Binding this cold-shock protein from Bacillota posed a problem in mixed chemistry. The site offered exposed aromatic rings on its strands, bordered by loops carrying both positive and negative charges. An antibody Fv had to cover the greasy part while satisfying the polar rim.

Target sequence: MDKYDLVDREFSGTVEWFNAEKGFGYIKADDGECCFVHFSNLIMDGFKCLKDGQRVVFEKSLDNRGLSVKDVRVMKS

Starting Fv: VH: EVQLVESGGGLVQPGGSLRLSCAASGFTISTYEIHWVRQAPGKGLEWVAYINLYFGSTSYADSVKGRFTISADTSKNTAYLQMNSLRAEDTAVYYCARVADPRDLDNPESIDYWGQGTLVTVSS VL: DIQMTQSPSSLSASVGDRVTITCRASQSIYDLLAWYQQKPGKAPKLLIYSASSLQSGVPSRFSGSRSGTDFTLTISSLQPEDFATYYCQQGRGDVPKTFGQGTKVEIK

Predicted starting complex, target first:
């Protein structure tokens, strides 16, 4: 997957798990990919963490871990 | 120059207690995750417990829950493993180990430095 | 808990051989797998983290790869200092860490 294939694409998915005490977890994107998420890529007020099962929107990026996420936001219900 | 030095091992009877110490140098433990990993004679590695000093949490393997307690004294740059109700199957070399910086995007769960270990023998 | 099944338990090889060790996770661990080398009487040493990333100071003859839940450590040309026991370890943050049972690499 090429960096330019990911530019300006929004994805959605469900948090598979996130360990707030370690600051990372994984998102199952709706397209089927499992994506690494680090707390530093969360866009939210206060303590940056996710909860298992939360619906999120995000961008995919190609970085030194390969495919990961950025600009992760929790979906409002 | 990162070093971890374990101490406090020895011979103890079943049902007894020991406290292991892990003195750290070359880094400050308050921003790291410290683990205990043990190895029974001639056997493989078994994770025992961690304390995450950056986030303030602990976790234990099922085999030691309720019997072992991990703690730290940041003023002494030292982690501890209190082992109570010891059993013969707890006989092992106990390694103190550091997980890489918990904020490391590339390497959040690997152990990058190990101590030399301290032997605990539980025998009547 | 996630079980890590390592194979083979031991192998004999000559200097210069290509050596392959495998580790299978009982369920998905993504790329959260590390490889360690342990010599007799010594503490383990980290070789590979995140399935395929080489730790600083580790020779480039070591490499790691992943296919689903199957992970491989490869030594491209075995050296005398590589005779040791190798362990994989899963580090999924939502479960307790577990190690494979080890693979002893012996001189032929």
């Amino acid at each position: 997957m090429d960096k330019y294939d990911l530019v300006d694409r929004e994805f959605s998915g469900t948090v598979e798990w996130f360990n707030a005490e370690k600051g990372f977890g994984y998102i199952k994107a709706d397209d089927g990919e499992c994506c690494f998420v680090h707390f530093s890529n969360l866009i939210m007020d206060g303590f940056k963490c996710l909860k298992d099962g939360q619906r999120v929107v995000f961008e995919k990026s190609l970085d030194n871990r390969g495919l990961s996420v950025k600009d992760v936001r929790v979906m409002k219900s | 120059e990162v070093q971890l030095v374990e101490s406090g091992g020895g011979l103890v009877q079943p049902g007894g207690s020991l406290r292991l110490s892990c003195a750290a140098s070359g880094f400050t433990i308050s921003t790291y995750e410290i683990h205990w990993v043990r190895q029974a004679p001639g056997k493989g590695l078994e994770w025992v417990a961690y304390i995450n000093l950056y986030f303030g949490s602990t976790s234990y393997a099922d085999s030691v829950k309720g019997r072992f307690t991990i703690s730290a004294d940041t003023s002494k740059n030292t982690a501890y493993l209190q082992m109570n109700s010891l059993r013969a199957e707890d006989t092992a070399v106990y390694y103190c180990a550091r997980v890489a910086d918990p904020r490391d995007l590339d390497n959040p769960e690997s152990i990058d430095y190990w101590g030399q270990g301290t032997l605990v023998t539980v025998s009547s | 808990d996630i079980q890590m099944t390592q194979s083979p338990s031991s192998l004999s090889a000559s200097v210069g051989d290509r050596v392959t060790i495998t580790c299978r996770a009982s369920q998905s661990i993504y790329d959260l797998l590390a490889w360690y080398q342990q010599k007799p009487g010594k503490a383990p040493k980290l070789l590979i983290y995140s399935a395929s990333s080489l730790q600083s100071g580790v020779p480039s003859r070591f490499s790691g790869s992943r296919s689903g839940t199957d992970f491989t450590l490869t030594i491209s040309s075995l050296q005398p200092e590589d005779f040791a026991t190798y362990y994989c370890q899963q580090g999924r943050g939502d479960v307790p860490k577990t190690f494979g049972q080890g693979t002893k690499v012996e001189i032929k």

All structures and binding effects here were computed rather than measured, so they may be mistaken. Antibody residues are marked HC or LC for heavy or light chain and numbered sequentially along each; unmarked residues are the target's. Each design was made from, and compared with, the best so far, called the parent sequence.

## Design 1: LC Y30F

In the LC Y30F variant, predicted recognition of the target was poorer than in the parent sequence. LC Tyr30, in CDR-L1, had hydrogen-bonded to Glu16 and Trp17 and rested against Trp17, Tyr26 and Cys34. The variant could not be placed reliably, so the missing hydroxyl was only a possible cause in this background.

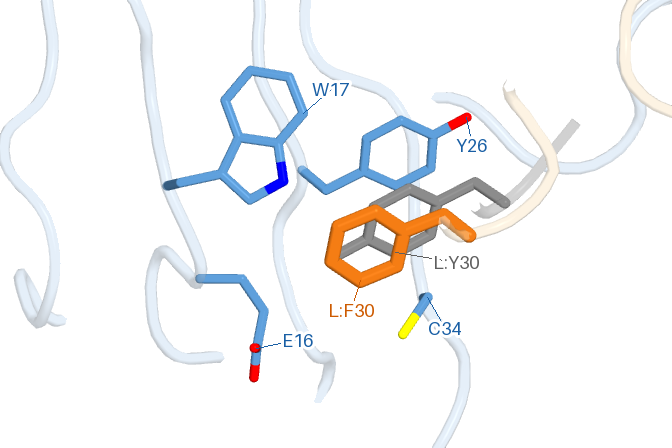
LC Y30F, old side chain gray and new orange, with target Glu16, Trp17, Tyr26 and Cys34 in blue. In every panel, a dashed line is a polar contact in that particular model; the text follows the consensus of the predictions, so the two can differ.

## Design 2: HC Y50S/LC Y30R

For binding, HC Y50S/LC Y30R was predicted to be detrimental. The pair removed the CDR-H2 ring lying against Lys22 and the CDR-L1 ring beside Trp17. No dependable complex emerged, and either loss could have been responsible.

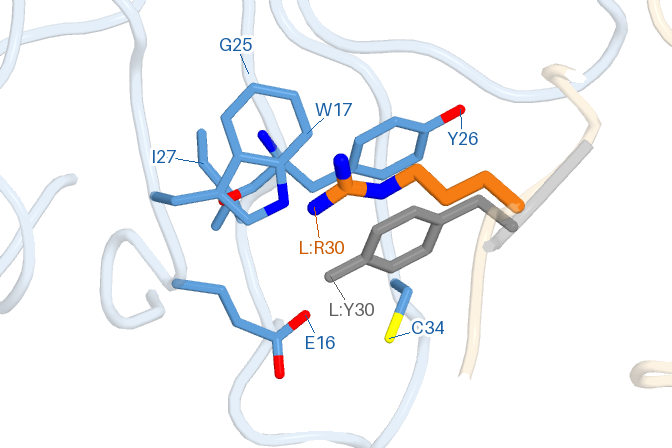
LC Y30R laid onto the earlier pose, near target Glu16, Trp17, Tyr26 and Cys34.

## Design 3: HC F55L

HC F55L, in CDR-H2, disfavored binding in the model. HC Phe55 had touched Glu21 and Phe47. Leucine is hydrophobic too, but may have lacked the reach of a flat ring; its placement remained uncertain.

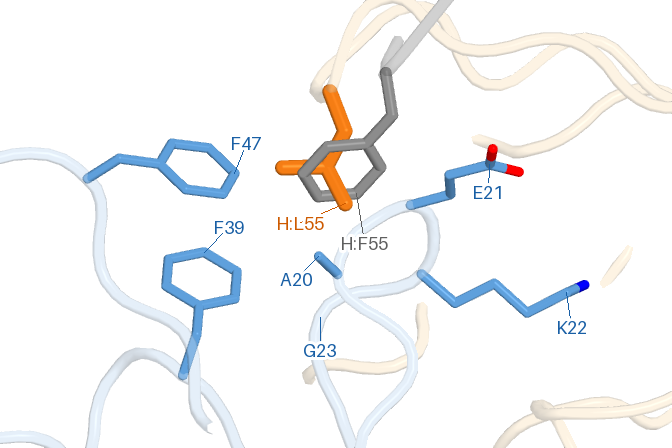
HC F55L near target Glu21, Lys22, Phe39 and Phe47.

## Design 4: HC L105Q/D106E

The HC L105Q/D106E variant was predicted to perform better than the parent sequence, and replaced it. In CDR-H3, HC Gln105 kept leucine's contact with His38 and added a hydrogen bond to Asn41. HC Glu106 preserved the bonds to Asn64 and Arg65 while nestling against Asn64.

Elsewhere, HC Tyr54 and HC Phe55 met Phe39, while HC Arg103 drew away from it and HC Ser57 lost a hydrogen bond to Glu21. An amide plausibly suited this polar edge, but neither change was tested alone.

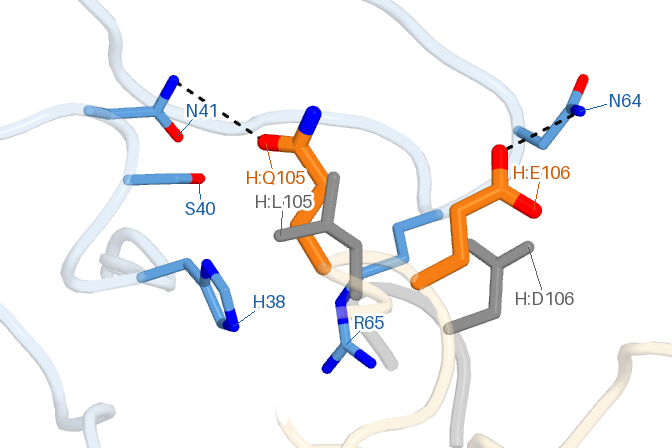
HC L105Q/D106E with target His38, Asn41, Asn64 and Arg65.

## Design 5: HC Y50G/S57D

With HC Y50G/S57D, modelled recognition fell below that of the parent sequence. Glycine gave up the tyrosine's contact with Lys22. Aspartate, replacing a CDR-H2 serine bonded to the Glu21 backbone, put negative charge beside that same glutamate. Lost packing and repulsion could both have contributed.

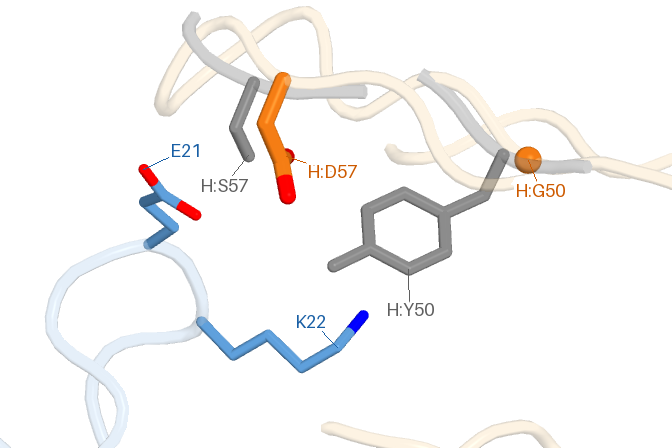
HC Y50G/S57D with target Glu21 and Lys22.

## Design 6: HC Y50R/F55L

HC Y50R/F55L was expected to harm binding. HC Arg50 formed a salt bridge with Glu21, but also sat near the like-charged Lys22. HC Phe55 had by now spanned Glu21, Lys22, Gly23, Phe39 and Phe47, whereas leucine reached only Glu21. That shrinkage fitted the earlier result for leucine alone.

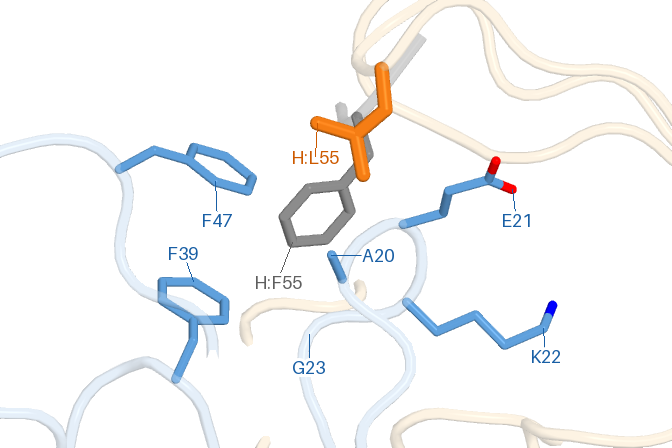
HC F55L with target Glu21, Lys22, Gly23, Phe39 and Phe47.

## Design 7: LC V95P

LC V95P, in CDR-L3, favored predicted binding and joined the parent sequence. Neither valine nor proline made lasting contact with the target, and neighboring LC Gly93 and LC Asp94 let go of Asn19 and Trp17, respectively. The contacts did not explain the gain, though proline may have steadied the loop.

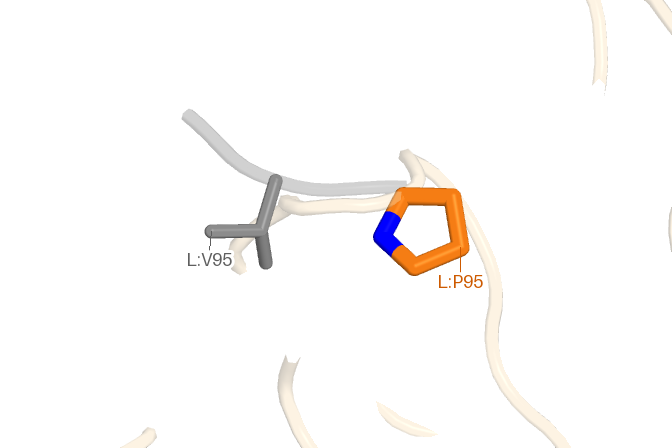
LC V95P, with the old binder laid onto the new pose and no target residue near enough to draw.

## Design 8: LC Y30F

On this background, the LC Y30F variant performed far worse in the model than the parent sequence. The antibody adopted a different pose, with phenylalanine touching Glu16 and Trp17 but lacking tyrosine's hydrogen bonds and its contacts with Tyr26 and Cys34. The hydroxyl may have helped position this version of the Fv.

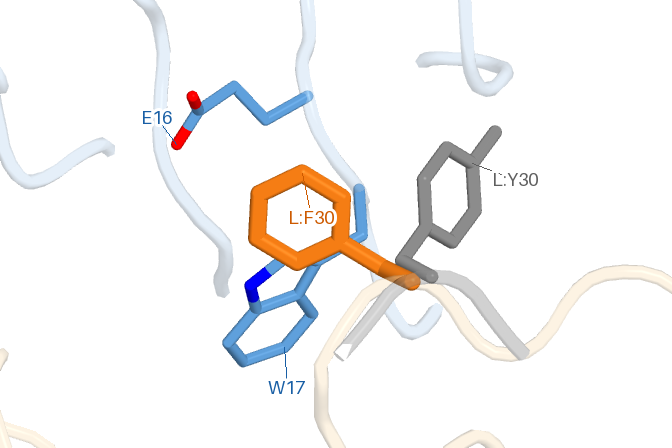
LC Y30F beside target Glu16 and Trp17, with the old binder laid onto the new pose.

## Design 9: LC S50Q

In the LC S50Q variant, computed recognition was much poorer than in the parent sequence. The small CDR-L2 serine had sat against Arg65 and hydrogen-bonded to it; glutamine found no stable partner. Arg65 also lost its salt bridge with LC Asp31 and its bond to the HC Glu106 backbone, suggesting that the longer side chain disrupted a shared network.

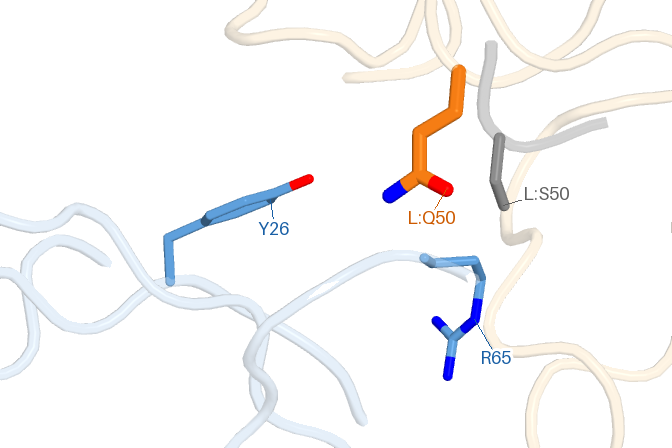
LC S50Q with target Tyr26 and Arg65.

## Design 10: HC S57N/LC Y30F/LC K97L

For predicted binding, HC S57N/LC Y30F/LC K97L was beneficial, and all three changes entered the parent sequence. HC Asn57 added a hydrogen bond to the Glu21 backbone where serine had merely touched. LC Phe30 lacked tyrosine's hydrogen bonds but this time kept contact with Glu16, Trp17, Tyr26 and Cys34. LC Leu97, in CDR-L3, grazed Lys22, replacing a lysine that had no steady contact but had been near that like charge at the start.

LC Ser50 gained a bond to the Arg65 backbone, while LC Asp31 lost its polar links to Tyr26 and Arg65. No single change could be credited, but the cost of phenylalanine apparently depended on its surroundings.

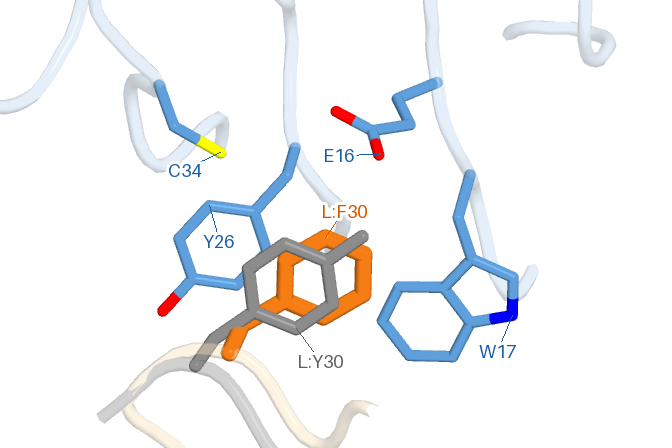
LC Y30F with target Glu16, Trp17, Tyr26 and Cys34.

## Design 11: LC L32H

LC L32H, in CDR-L1, strongly disfavored modelled binding. Leucine had lain against Trp17, Phe24 and Tyr26, at the heart of the aromatic patch. A polar imidazole probably suited those rings poorly, although the variant gave no trustworthy pose.

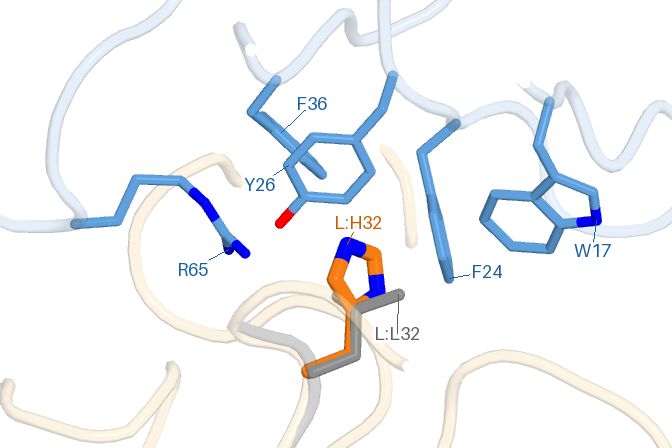
LC L32H laid onto the earlier pose, near target Trp17, Phe24 and Tyr26.

## Design 12: LC S53W

The LC S53W variant was predicted to fare worse than the parent sequence. Tryptophan kept this CDR-L2 position's hydrogen bond to the Asn64 backbone and added contact with Asn64 and Arg65. However, LC Ser50 lost its packing and backbone bond with Arg65, so the bulky ring may have displaced something more useful.

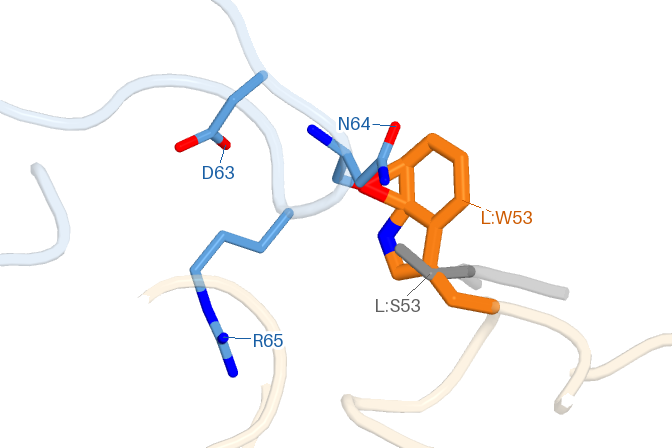
LC S53W with target Asp63, Asn64 and Arg65.

## Design 13: HC D104E

With HC D104E, predicted recognition was weaker than in the parent sequence. The CDR-H3 aspartate had only brushed His38, and glutamate made no lasting contact. The effect seemed indirect: despite new contacts at Lys22 and Asn64, HC Pro108 left His38 and HC Glu109 lost its salt bridge with Arg65.

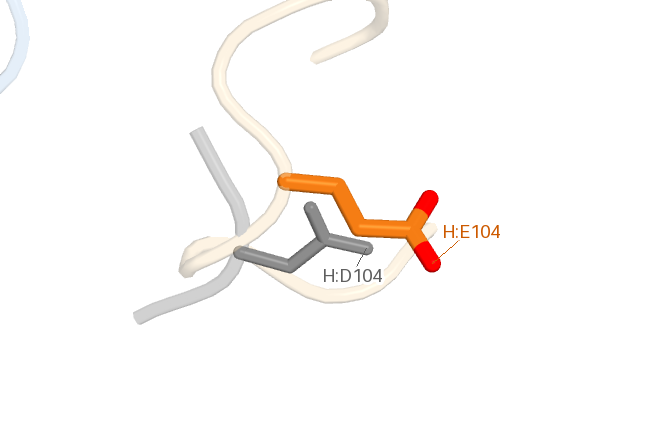
HC D104E, with no target residue near enough to draw.

## Design 14: HC R103I

HC R103I was about neutral for computed binding, and was not kept. Arginine had skimmed His38 and Phe39, and isoleucine skimmed His38 and Ser40. Such glancing contact may explain why this CDR-H3 position tolerated losing its charge.

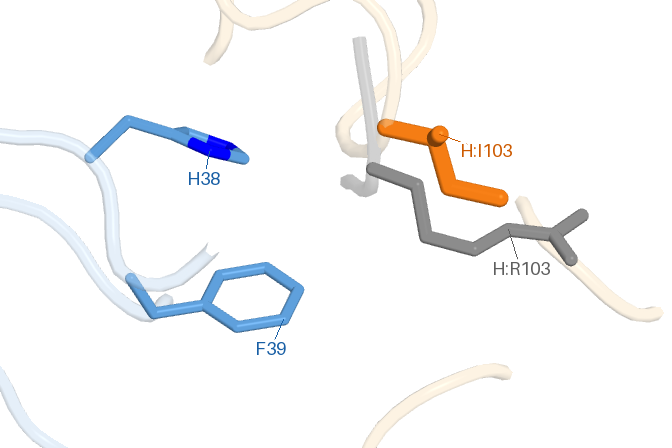
HC R103I with target His38 and Phe39.

## Design 15: HC R103N/LC D31G

HC R103N/LC D31G disfavored predicted binding. Old and new residues alike made only faint contact, HC position 103 with His38 and Phe39, and LC position 31 with Tyr26. LC Ser50 lost its bond to the Arg65 backbone. Glycine may have loosened CDR-L1, but the direct contacts offered no explanation.

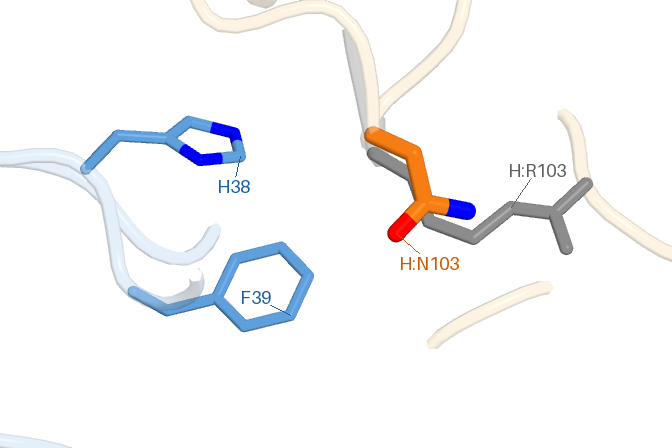
HC R103N with target His38 and Phe39.

## Design 16: LC F30V

In the model, the LC F30V variant performed far worse than the parent sequence. Valine reached Tyr26 but lost phenylalanine's contacts with Glu16, Trp17 and Cys34. A short hydrophobic side chain apparently could not cover this surface, even with LC Asp31 bonding to Tyr26 again.

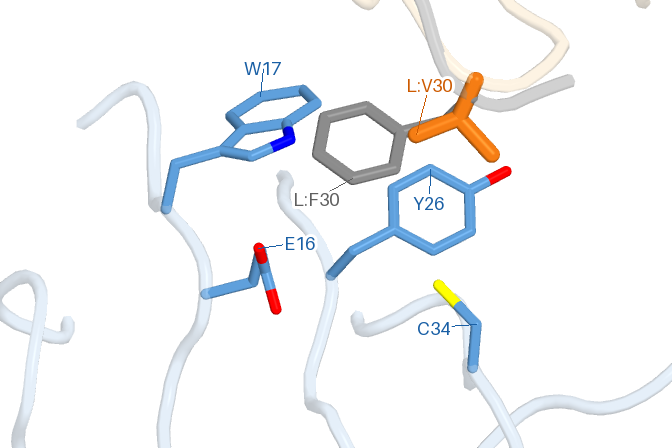
LC F30V with target Glu16, Trp17, Tyr26 and Cys34.

## Design 17: HC Y54I/LC Y49Q

In the HC Y54I/LC Y49Q variant, expected recognition dropped far below that of the parent sequence. HC Tyr54, in CDR-H2, had leaned on Phe39, while the framework residue LC Tyr49 had just reached Arg65. With both rings gone and no reliable complex, the damage could not be assigned to either change.

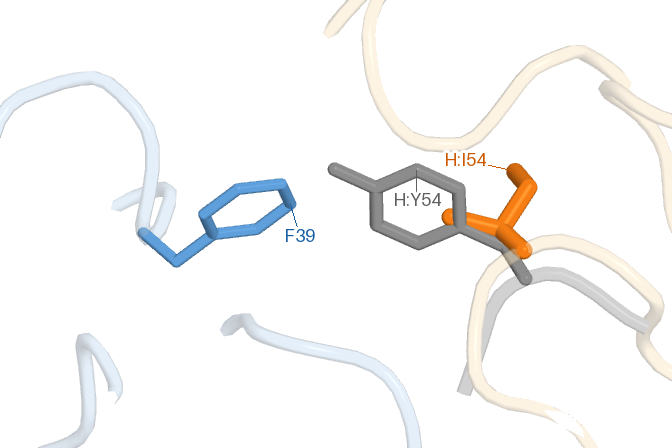
HC Y54I with target Phe39.

## Design 18: HC N52Y/LC R92S

HC N52Y/LC R92S was predicted to be highly detrimental to binding. In CDR-H2, an asparagine grazing Glu21 became a tyrosine against Phe24. In CDR-L3, serine gave up arginine's packing on Trp17 and only brushed Phe18, Asn19 and Ala20. The pose shifted, and CDR-H3 lost bonds to His38 and Asn41. Added bulk or lost support could have moved it.

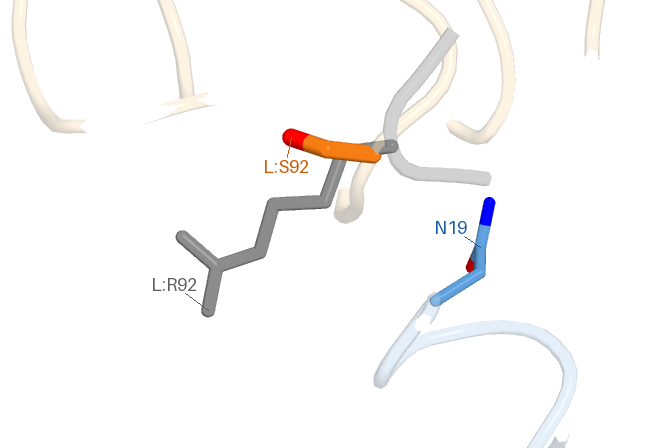
LC R92S near target Asn19, with the old binder laid onto the new pose.

## The final design

Design 10 was the best overall, carrying HC S57N/L105Q/D106E and LC Y30F/V95P/K97L. It had a confidently modelled interface and was predicted to bind far better than the starting Fv.

Final Fv: VH: EVQLVESGGGLVQPGGSLRLSCAASGFTISTYEIHWVRQAPGKGLEWVAYINLYFGNTSYADSVKGRFTISADTSKNTAYLQMNSLRAEDTAVYYCARVADPRDQENPESIDYWGQGTLVTVSS VL: DIQMTQSPSSLSASVGDRVTITCRASQSIFDLLAWYQQKPGKAPKLLIYSASSLQSGVPSRFSGSRSGTDFTLTISSLQPEDFATYYCQQGRGDPPLTFGQGTKVEIK

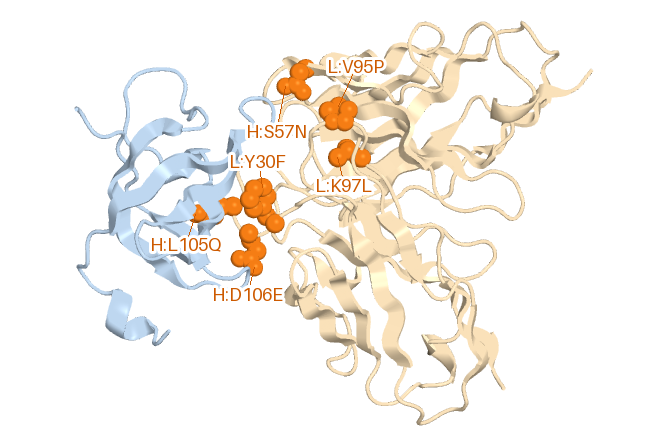
The final complex, target pale blue and binder pale orange, with side chains that differ from the start as orange spheres.

## What the target wanted

The predictions favored broad nonpolar cover for Trp17, Phe24 and Tyr26: an aromatic ring at LC position 30 and leucine at LC 32, flanked by LC Arg92 and HC Pro108. Phenylalanine served at LC 30 only with accompanying changes. Rings at HC 50, 54 and 55 covered Lys22, Phe39 and Phe47, with the clearest evidence for HC Phe55.

At the rim, the favored design used neutral amides, HC Asn57 for the Glu21 backbone and HC Gln105 for Asn41. Small serines at LC 50 and 53 met Arg65 and Asn64, while HC Glu33 and HC Glu109 paired with Lys22 and Arg65, respectively. Proline was preferred at LC 95, without touching the target.

The predictions argued against trimming the contact rings, putting histidine at LC 32, crowding Arg65, or adding charge beside the Glu21 and Lys22 pair, where attracting one risked repelling the other.